Editing a minibinder against a bacterial AAA family ATPase

The target, an AAA family ATPase from Oxalobacter aliiformigenes: MSTNYLPVILSGGPGSGKTTLLNELARRGYACVAEAAREIIREQIATQGDALPWKNRRRYTAIMLKRTIADFDRYREQGGLFFFDRGIPDTLAYARLIRLYLDKHSRHEALARRYVPTVFLLPPWKSIYTKDTERRQNFTMAVRTFCIMDKTYRELGYRIIVLPKDDPAGRADRLLQWIRE

The starting 66-residue binder: MTEEKIQQLLSFIFNYLDEYPETADELYDMVESGEITDEQLLRALKEILRAADIDYDDFDFDDDFQ

Backbone model:
Amino acid sequence: MSTNYLPVILSGGPGSGKTTLLNELARRGYACVAEAAREIIREQIATQGDALPWKNRRRYTAIMLKRTIADFDRYREQGGLFFFDRGIPDTLAYARLIRLYLDKHSRHEALARRYVPTVFLLPPWKSIYTKDTERRQNFTMAVRTFCIMDKTYRELGYRIIVLPKDDPAGRADRLLQWIRE
Amino acid sequence: MTEEKIQQLLSFIFNYLDEYPETADELYDMVESGEITDEQLLRALKEILRAADIDYDDFDFDDDFQ
Repeated sequence: MSTNYLPVILSGGPGSGKTTLLNELARRGYACVAEAAREIIREQIATQGDALPWKNRRRYTAIMLKRTIADFDRYREQGGLFFFDRGIPDTLAYARLIRLYLDKHSRHEALARRYVPTVFLLPPWKSIYTKDTERRQNFTMAVRTFCIMDKTYRELGYRIIVLPKDDPAGRADRLLQWIRE
Repeated sequence: MTEEKIQQLLSFIFNYLDEYPETADELYDMVESGEITDEQLLRALKEILRAADIDYDDFDFDDDFQ
């Protein structure tokens, strides 16, 4: 008997504490699915490919979408609870930002994969940013990313739960409490 | 070249390009882990600067890279 597939998205921009929260959830034994960006960038650099955010952003985004969909499907076959480090909607937001046209089939394939209807969004906080970045642009960019993600998820019909600023254990406790309700 | 300088430069460039600054952190992590070489990082930095329409020689990279 297959267990219910519960793909939960954790999203947020830089300086939001997303990585430390994911590490805490993994430490507690929960399955976490990494974003494909690092693997794509490493592969393209190693092969002198152009599918990079600073070169061919359209090809980079297309590969990212394909791999993100494949990850969704792979873990759906396993069943159970998974915490995704961003998801298909984040790639769609990036495609929109760079004005990448997605044909109807590609858009349909992306939108047909539905995560748990509640998405957990981590806001940026200034204390995470304080060590090396005094510039308004770095924190301002983090706030802008948060707002774009919030808007994108709401437009796609998801409910947003903003996880309060807290240490990783406290955030994990609140997240898990929401899931069990 | 110091890790702090690389991260600051990449974060500045990616903020200027309106890209996610997390890409800068990932590039740096790839060098530290040995996933990419110093030569591959330098090539990527030159590509990124060119994409931002910033003259590579305006940054004093030679003191930091060599």

The site includes the target's helical stretch from Ala37 to Ala46, loops bearing Pro14 and Trp54, and the region from Glu134 to Thr145. All structures and outcomes here are computed, and none is measured. Each variant is compared with the parent sequence, the best design so far. Edited residues always belong to the binder, and the residues they touch to the target.

Should we prioritize methionine in place of Phe14, a first-helix residue with no stable target contact? Yes, predicted binding rises, and the edit is kept. Met14 hydrogen-bonds to the target's Asn138. This is a backbone bond, so any benefit from the flexible side chain is probably indirect.

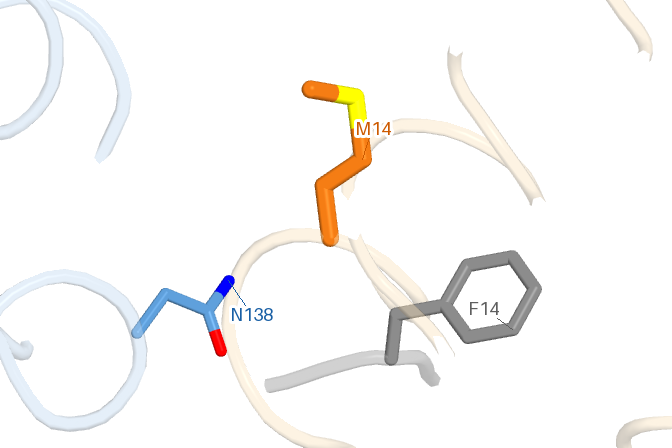
Methionine (orange) in place of Phe14 (gray) near the target's Asn138 (blue), with the old binder laid onto the new pose. Dashes in these pictures mark polar contacts in a single prediction; some don't hold up in repeat predictions, and the text doesn't count them.

Does the binder hold more tightly with arginine in place of Pro21, lysine in place of Glu22, leucine in place of Glu47 and glutamine in place of Ala51? In the second helix, Pro21 grazes the target's Asn138 and Glu22 pairs with Arg86; in the third, Glu47 and Ala51 meet Trp54. No, it is predicted to hold far less tightly, with no reliable placement. Removing two salt-bridging acids may contribute.

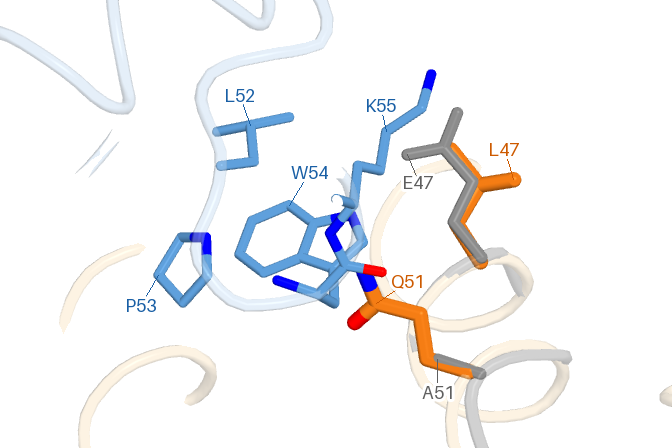
Leu47 and Gln51 laid onto the parent's pose, near the target's Trp54 and Lys55.

Where does a variant land with isoleucine in place of Leu17, tyrosine in place of Glu35 and threonine in place of Glu47? Leu17 has no lasting contact, but the acids pair with the target's Arg38, Arg42 and Lys55. It lands far below the parent in the prediction, without a dependable pose. Neutral replacements cannot form those salt bridges, a plausible cause.

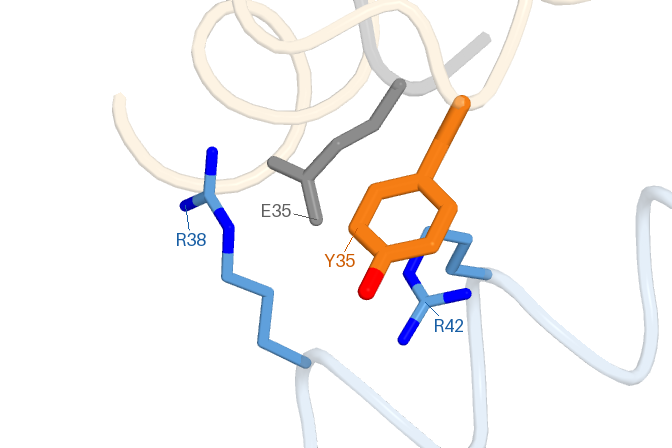
Tyr35 laid onto the parent's pose, near the target's Arg38 and Arg42.

How does tyrosine in place of Asp18, a loop residue resting on the target's Met141, alter the interaction? The computed interaction is greatly diminished, and no convincing pose emerges. The ring may not fit this parent's arrangement, though no contacts are available to confirm that.

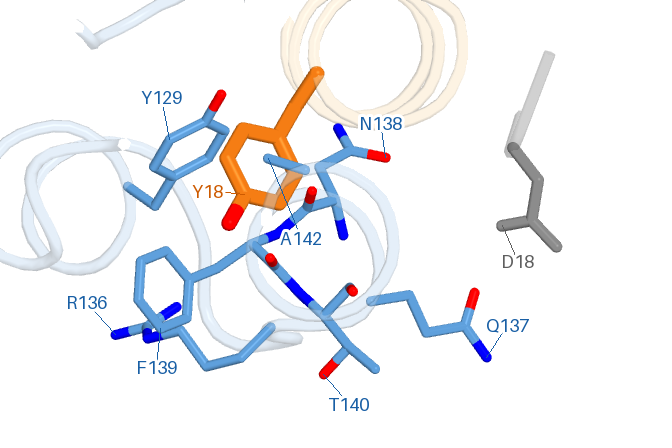
Tyr18 laid onto the parent's pose, near the target's Asn138 and Ala142.

How would the binder fare with only glutamine in place of Ala51, which lies against the target's Trp54? Likely far worse, as the modelled complex becomes unreliable. The tryptophan probably leaves room for little more than a methyl group. This edit alone could account for the earlier loss that included it.

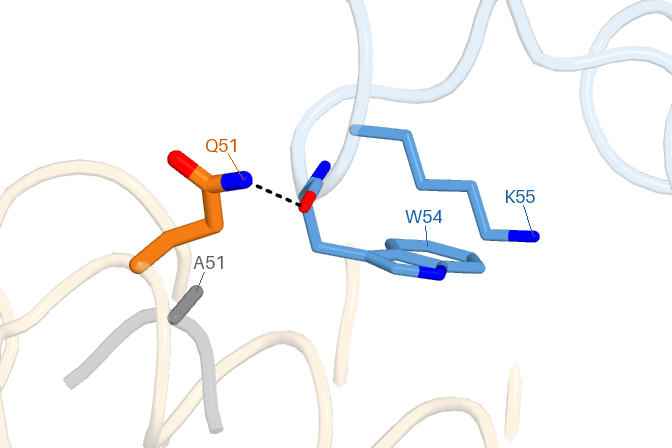
Glutamine in place of Ala51, beside the target's Trp54 and Lys55.

Would leucine in place of Met14, methionine in place of Asn15, aspartate in place of Glu19 and alanine in place of Glu35 make binding worse or better? The first two positions make backbone bonds with the target's Asn138, while the acids reach Arg57, Arg38 and Arg42. Much worse, the prediction says, with no trustworthy pose. Shortening one acid and removing another may matter, but neither is isolated.

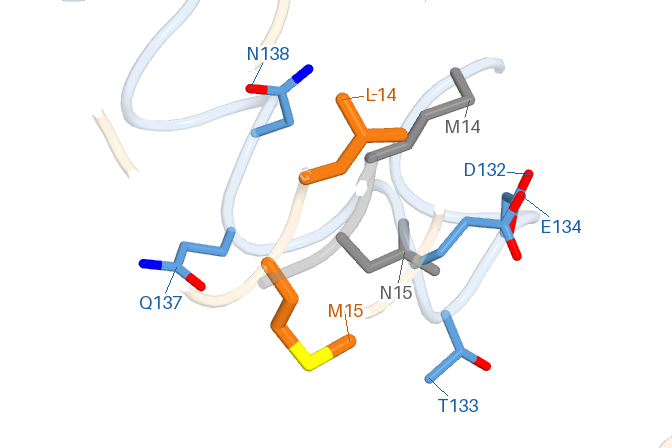
Leu14 and Met15 near the target's Glu134 and Asn138.

Is tyrosine in place of Glu26, which only brushes the target's Ala37 and Arg38 from the second helix, worth prioritizing? Yes, predicted binding rises, and this becomes the parent sequence. Tyr26 covers Ala37, Arg38 and Ile41 and hydrogen-bonds to the target's Glu35. The ring probably fills surface the acid left open, although the pose also shifts and some Trp54 packing is lost.

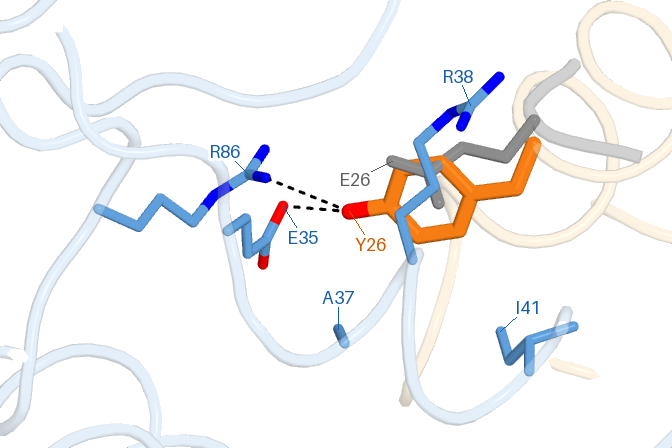
Tyrosine in place of Glu26, among the target's Glu35, Ala37, Arg38 and Ile41.

Is binding tighter with isoleucine in place of Met14, aspartate in place of Glu19 and valine in place of Tyr26? Met14 now lies across the target's Pro14 and Asn138 region, Glu19 pairs with Arg57, and Tyr26 covers Ala37. No, it is predicted to be far weaker. The pose shifts, Ile14 loses contact, Asp19 scarcely reaches Arg57, and Val26 gives up Ala37 and the hydrogen bond. Lost reach may be the common problem.

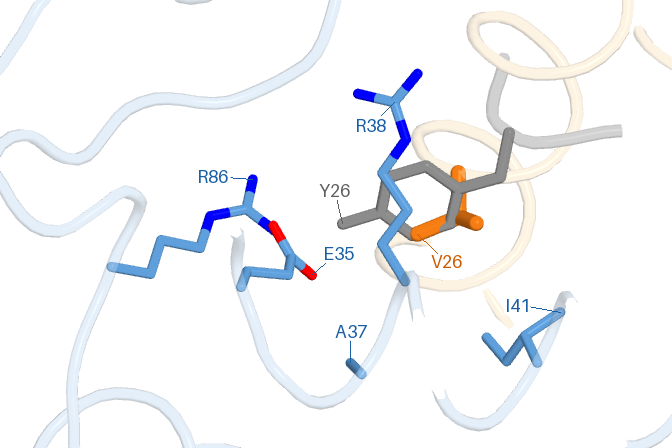
Valine in place of Tyr26, near the target's Ala37, Arg38 and Ile41.

Where does the binder land with tyrosine in place of Asp18, alanine in place of Pro21 and phenylalanine in place of Met30? Asp18 touches the target's Met141 and Arg144, Pro21 meets Pro14 and Thr145, and Met30 rests on Ile41 and Arg42. It lands above the parent computationally, and all three edits carry forward.

In a shifted pose, Tyr18 spreads over the target's Pro14, Asn138, Met141, Ala142 and Thr145, hydrogen-bonding to the last. Ala21 keeps Pro14, and Phe30 adds Arg38. Since tyrosine at 18 fared badly before, it seems to depend on context, perhaps room left by Ala21 or the pose adopted with Tyr26.

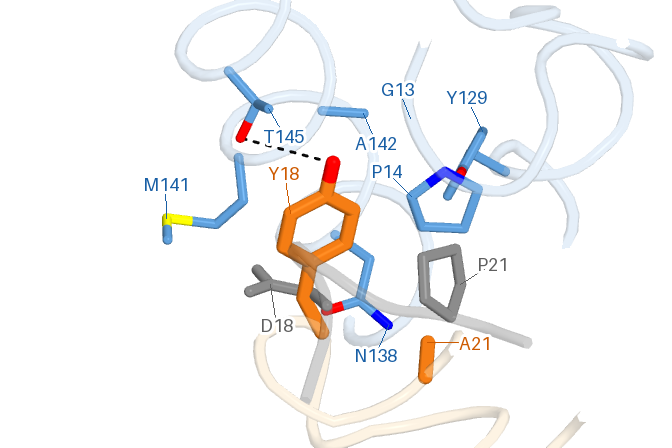
Tyr18 and Ala21 near the target's Pro14, Met141 and Thr145, with the old binder laid onto the new pose.

How does the interaction change with tyrosine in place of Glu35, arginine in place of Gln40 and phenylalanine in place of Ala51? These touch the target's Arg38 and Arg42, Ile45, and Trp54, respectively. It is sharply diminished in the prediction, leaving no credible pose. Lost salt bridges and crowding at Trp54 are both plausible reasons.

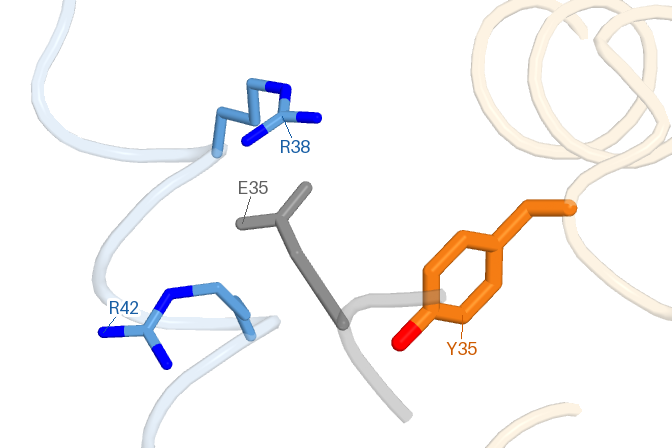
Tyr35 laid onto the parent's pose, beside the target's Arg38 and Arg42.

How would a variant fare with isoleucine in place of Tyr18, methionine in place of Thr23, asparagine in place of Tyr26 and histidine in place of Ala44? Both tyrosines pack broadly, Thr23 meets the target's Trp54, and Ala44 skims Ile45 and Trp54. Likely far worse, with its modelled position unresolved. Losing both rings may remove too much packing.

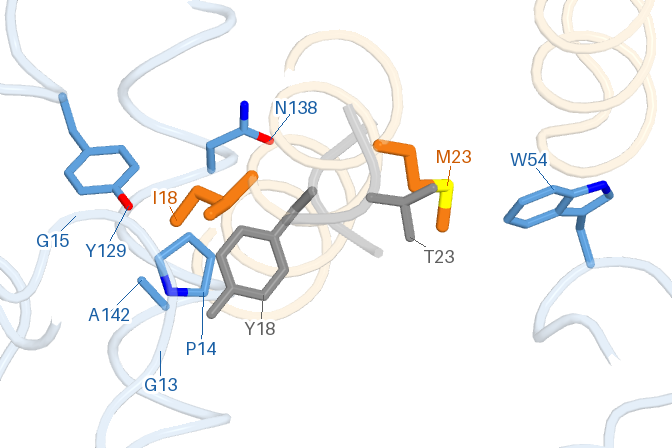
Ile18 and Met23 laid onto the parent's pose, near the target's Pro14, Trp54 and Asn138.

Would methionine in place of Phe30, serine in place of Thr37, proline in place of Arg50 and alanine in place of Phe65 help or hurt? Only Phe30 has steady contacts, with the target's Arg38, Ile41 and Arg42. They are predicted to hurt. Met30 keeps the same partners, and contacts elsewhere both come and go, so the cause is unclear. Proline may strain the third helix.

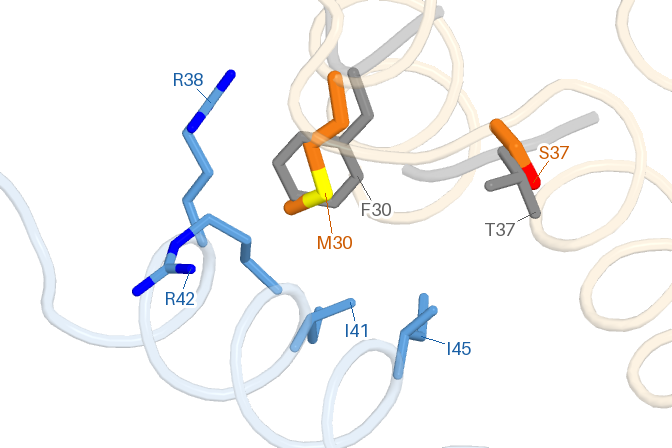
Met30 and Ser37, with the target's Arg38, Ile41, Arg42 and Ile45.

Should we prioritize asparagine in place of Tyr16, isoleucine in place of Thr23, arginine in place of Tyr28 and glutamate in place of Asp29? Tyr16 rests on the target's Glu134, Thr23 on Trp54, and Asp29 grazes Arg38; Tyr28 has no regular partner. Yes, predicted binding rises, and all four are kept. Ile23 spans Ile41, Pro53 and Trp54, and the longer Glu29 forms a salt bridge with Arg38. Either could explain the gain, since Asn16 and Arg28 make little or no contact.

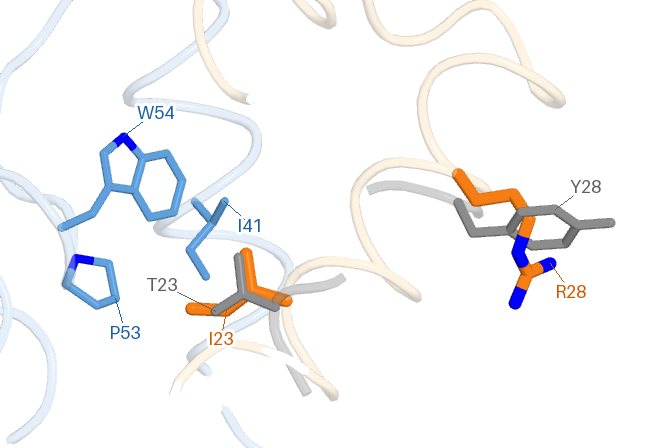
Ile23 and Arg28, with the target's Ile41, Pro53 and Trp54.

Does the binder hold more tightly with isoleucine in place of Thr2, aspartate in place of Ser11 and lysine in place of Arg43, all helical residues without stable target contacts? No, about as tightly by prediction, so the parent stays. The replacements also remain off the interface, which probably explains the tie.

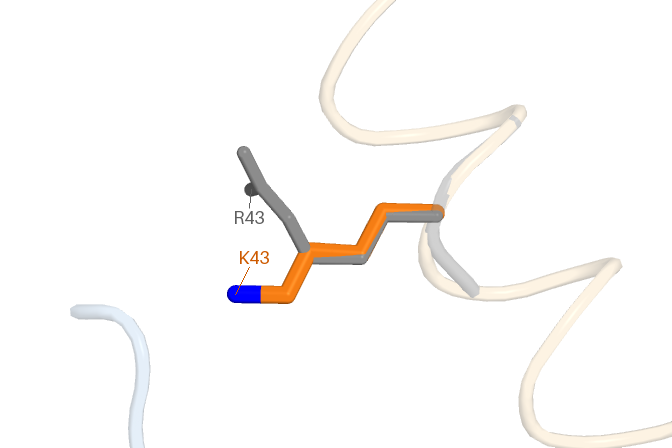
Lysine in place of Arg43, with no target residue close enough to draw.

Where does a variant land with aspartate in place of both Glu22 and Tyr26, and alanine in place of Glu29? The acids pair with the target's Arg86 and Arg38, and the ring covers Ala37, Arg38 and Ile41. Its computed binding falls below the parent's. Asp22 keeps its partners and Asp26 takes over the Arg38 salt bridge from position 29, so lost ring packing is a likely cost.

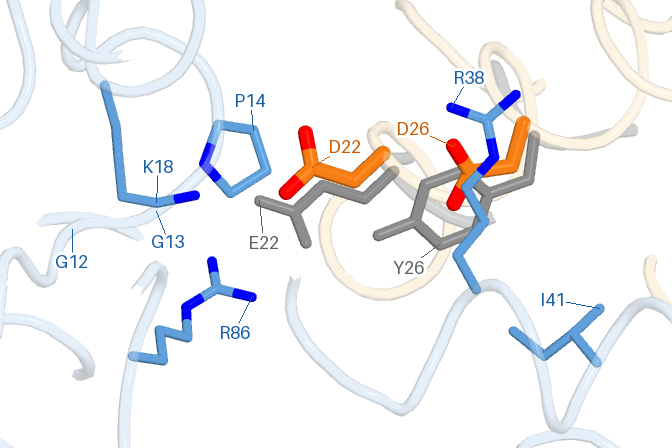
Asp22 and Asp26, with the target's Pro14, Arg38, Ile41 and Arg86.

What happens to the interaction with glutamine in place of Asn16, tyrosine in place of Phe30 and leucine in place of Ala51? Asn16 skims the target's Glu134 and Asn138, Phe30 covers Arg38, Ile41 and Arg42, and Ala51 meets Trp54. The predicted interaction is greatly diminished. Tyr30 gains hydrogen bonds to the target's backbone, but the binder's Glu35 loses its Arg38 salt bridge. Leu51 still touches Trp54, though its bulk is again suspect.

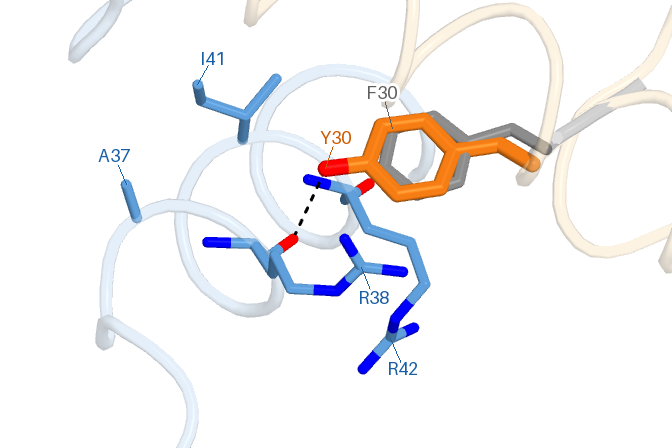
Tyrosine in place of Phe30, against the target's Arg38, Ile41 and Arg42.

How would the binder fare with valine in place of Glu47, which hydrogen-bonds to the target's Trp54 and pairs with Lys55? Far worse, according to the prediction. Valine touches both but makes neither polar bond, and the binder's Gln40 and Ala51 lose their packing. The acid probably anchors the third helix.

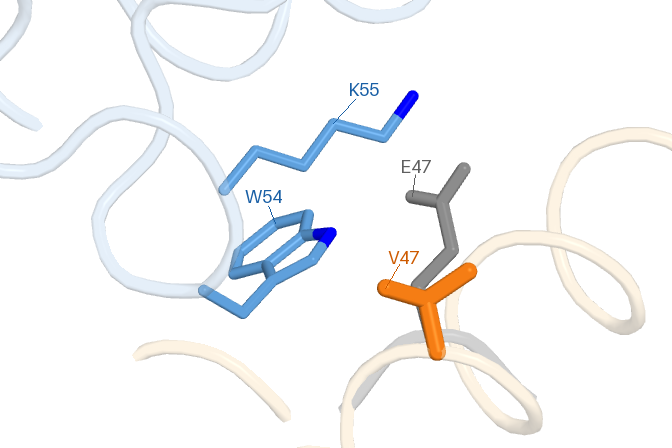
Valine in place of Glu47, beside the target's Trp54 and Lys55.

The best design is the parent that gained Ile23 and Glu29, predicted to bind far better than the start: MTEEKIQQLLSFIMNNLYEYAEIADYLREFVESGEITDEQLLRALKEILRAADIDYDDFDFDDDFQ

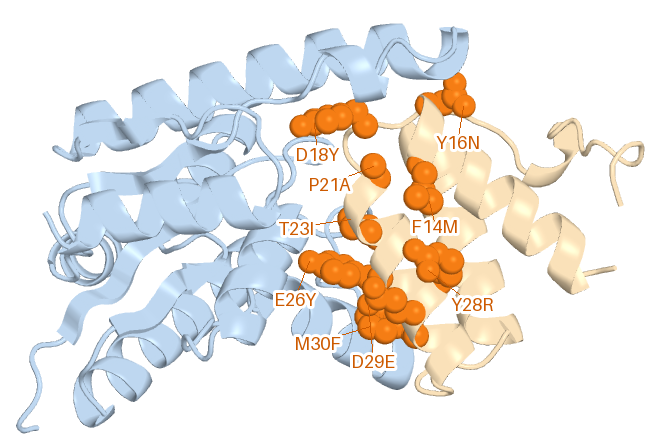
The final complex, with the target pale blue, the binder pale orange and changed side chains as orange spheres.

The predictions favor a binder that combines broad packing with well-placed acids. Tyrosine at binder position 26 and phenylalanine at 30 cover the target's Arg38 and Ile41, and isoleucine at 23 links Ile41 to Trp54. Tyrosine at 18 suits the patch around Met141, but only in the right surroundings. Glutamates at 19, 22, 29, 35 and 47 meet the target's arginines and Lys55, while Asn15 bonds to Arg135 and Asn138.

The clearest things to avoid are enlarging Ala51 against the target's Trp54 and making Glu47 nonpolar, since each lowers predicted binding as a single edit. Replacing the binder's Glu35 or shrinking its interface rings also looks unfavorable, although that evidence comes only from combined edits.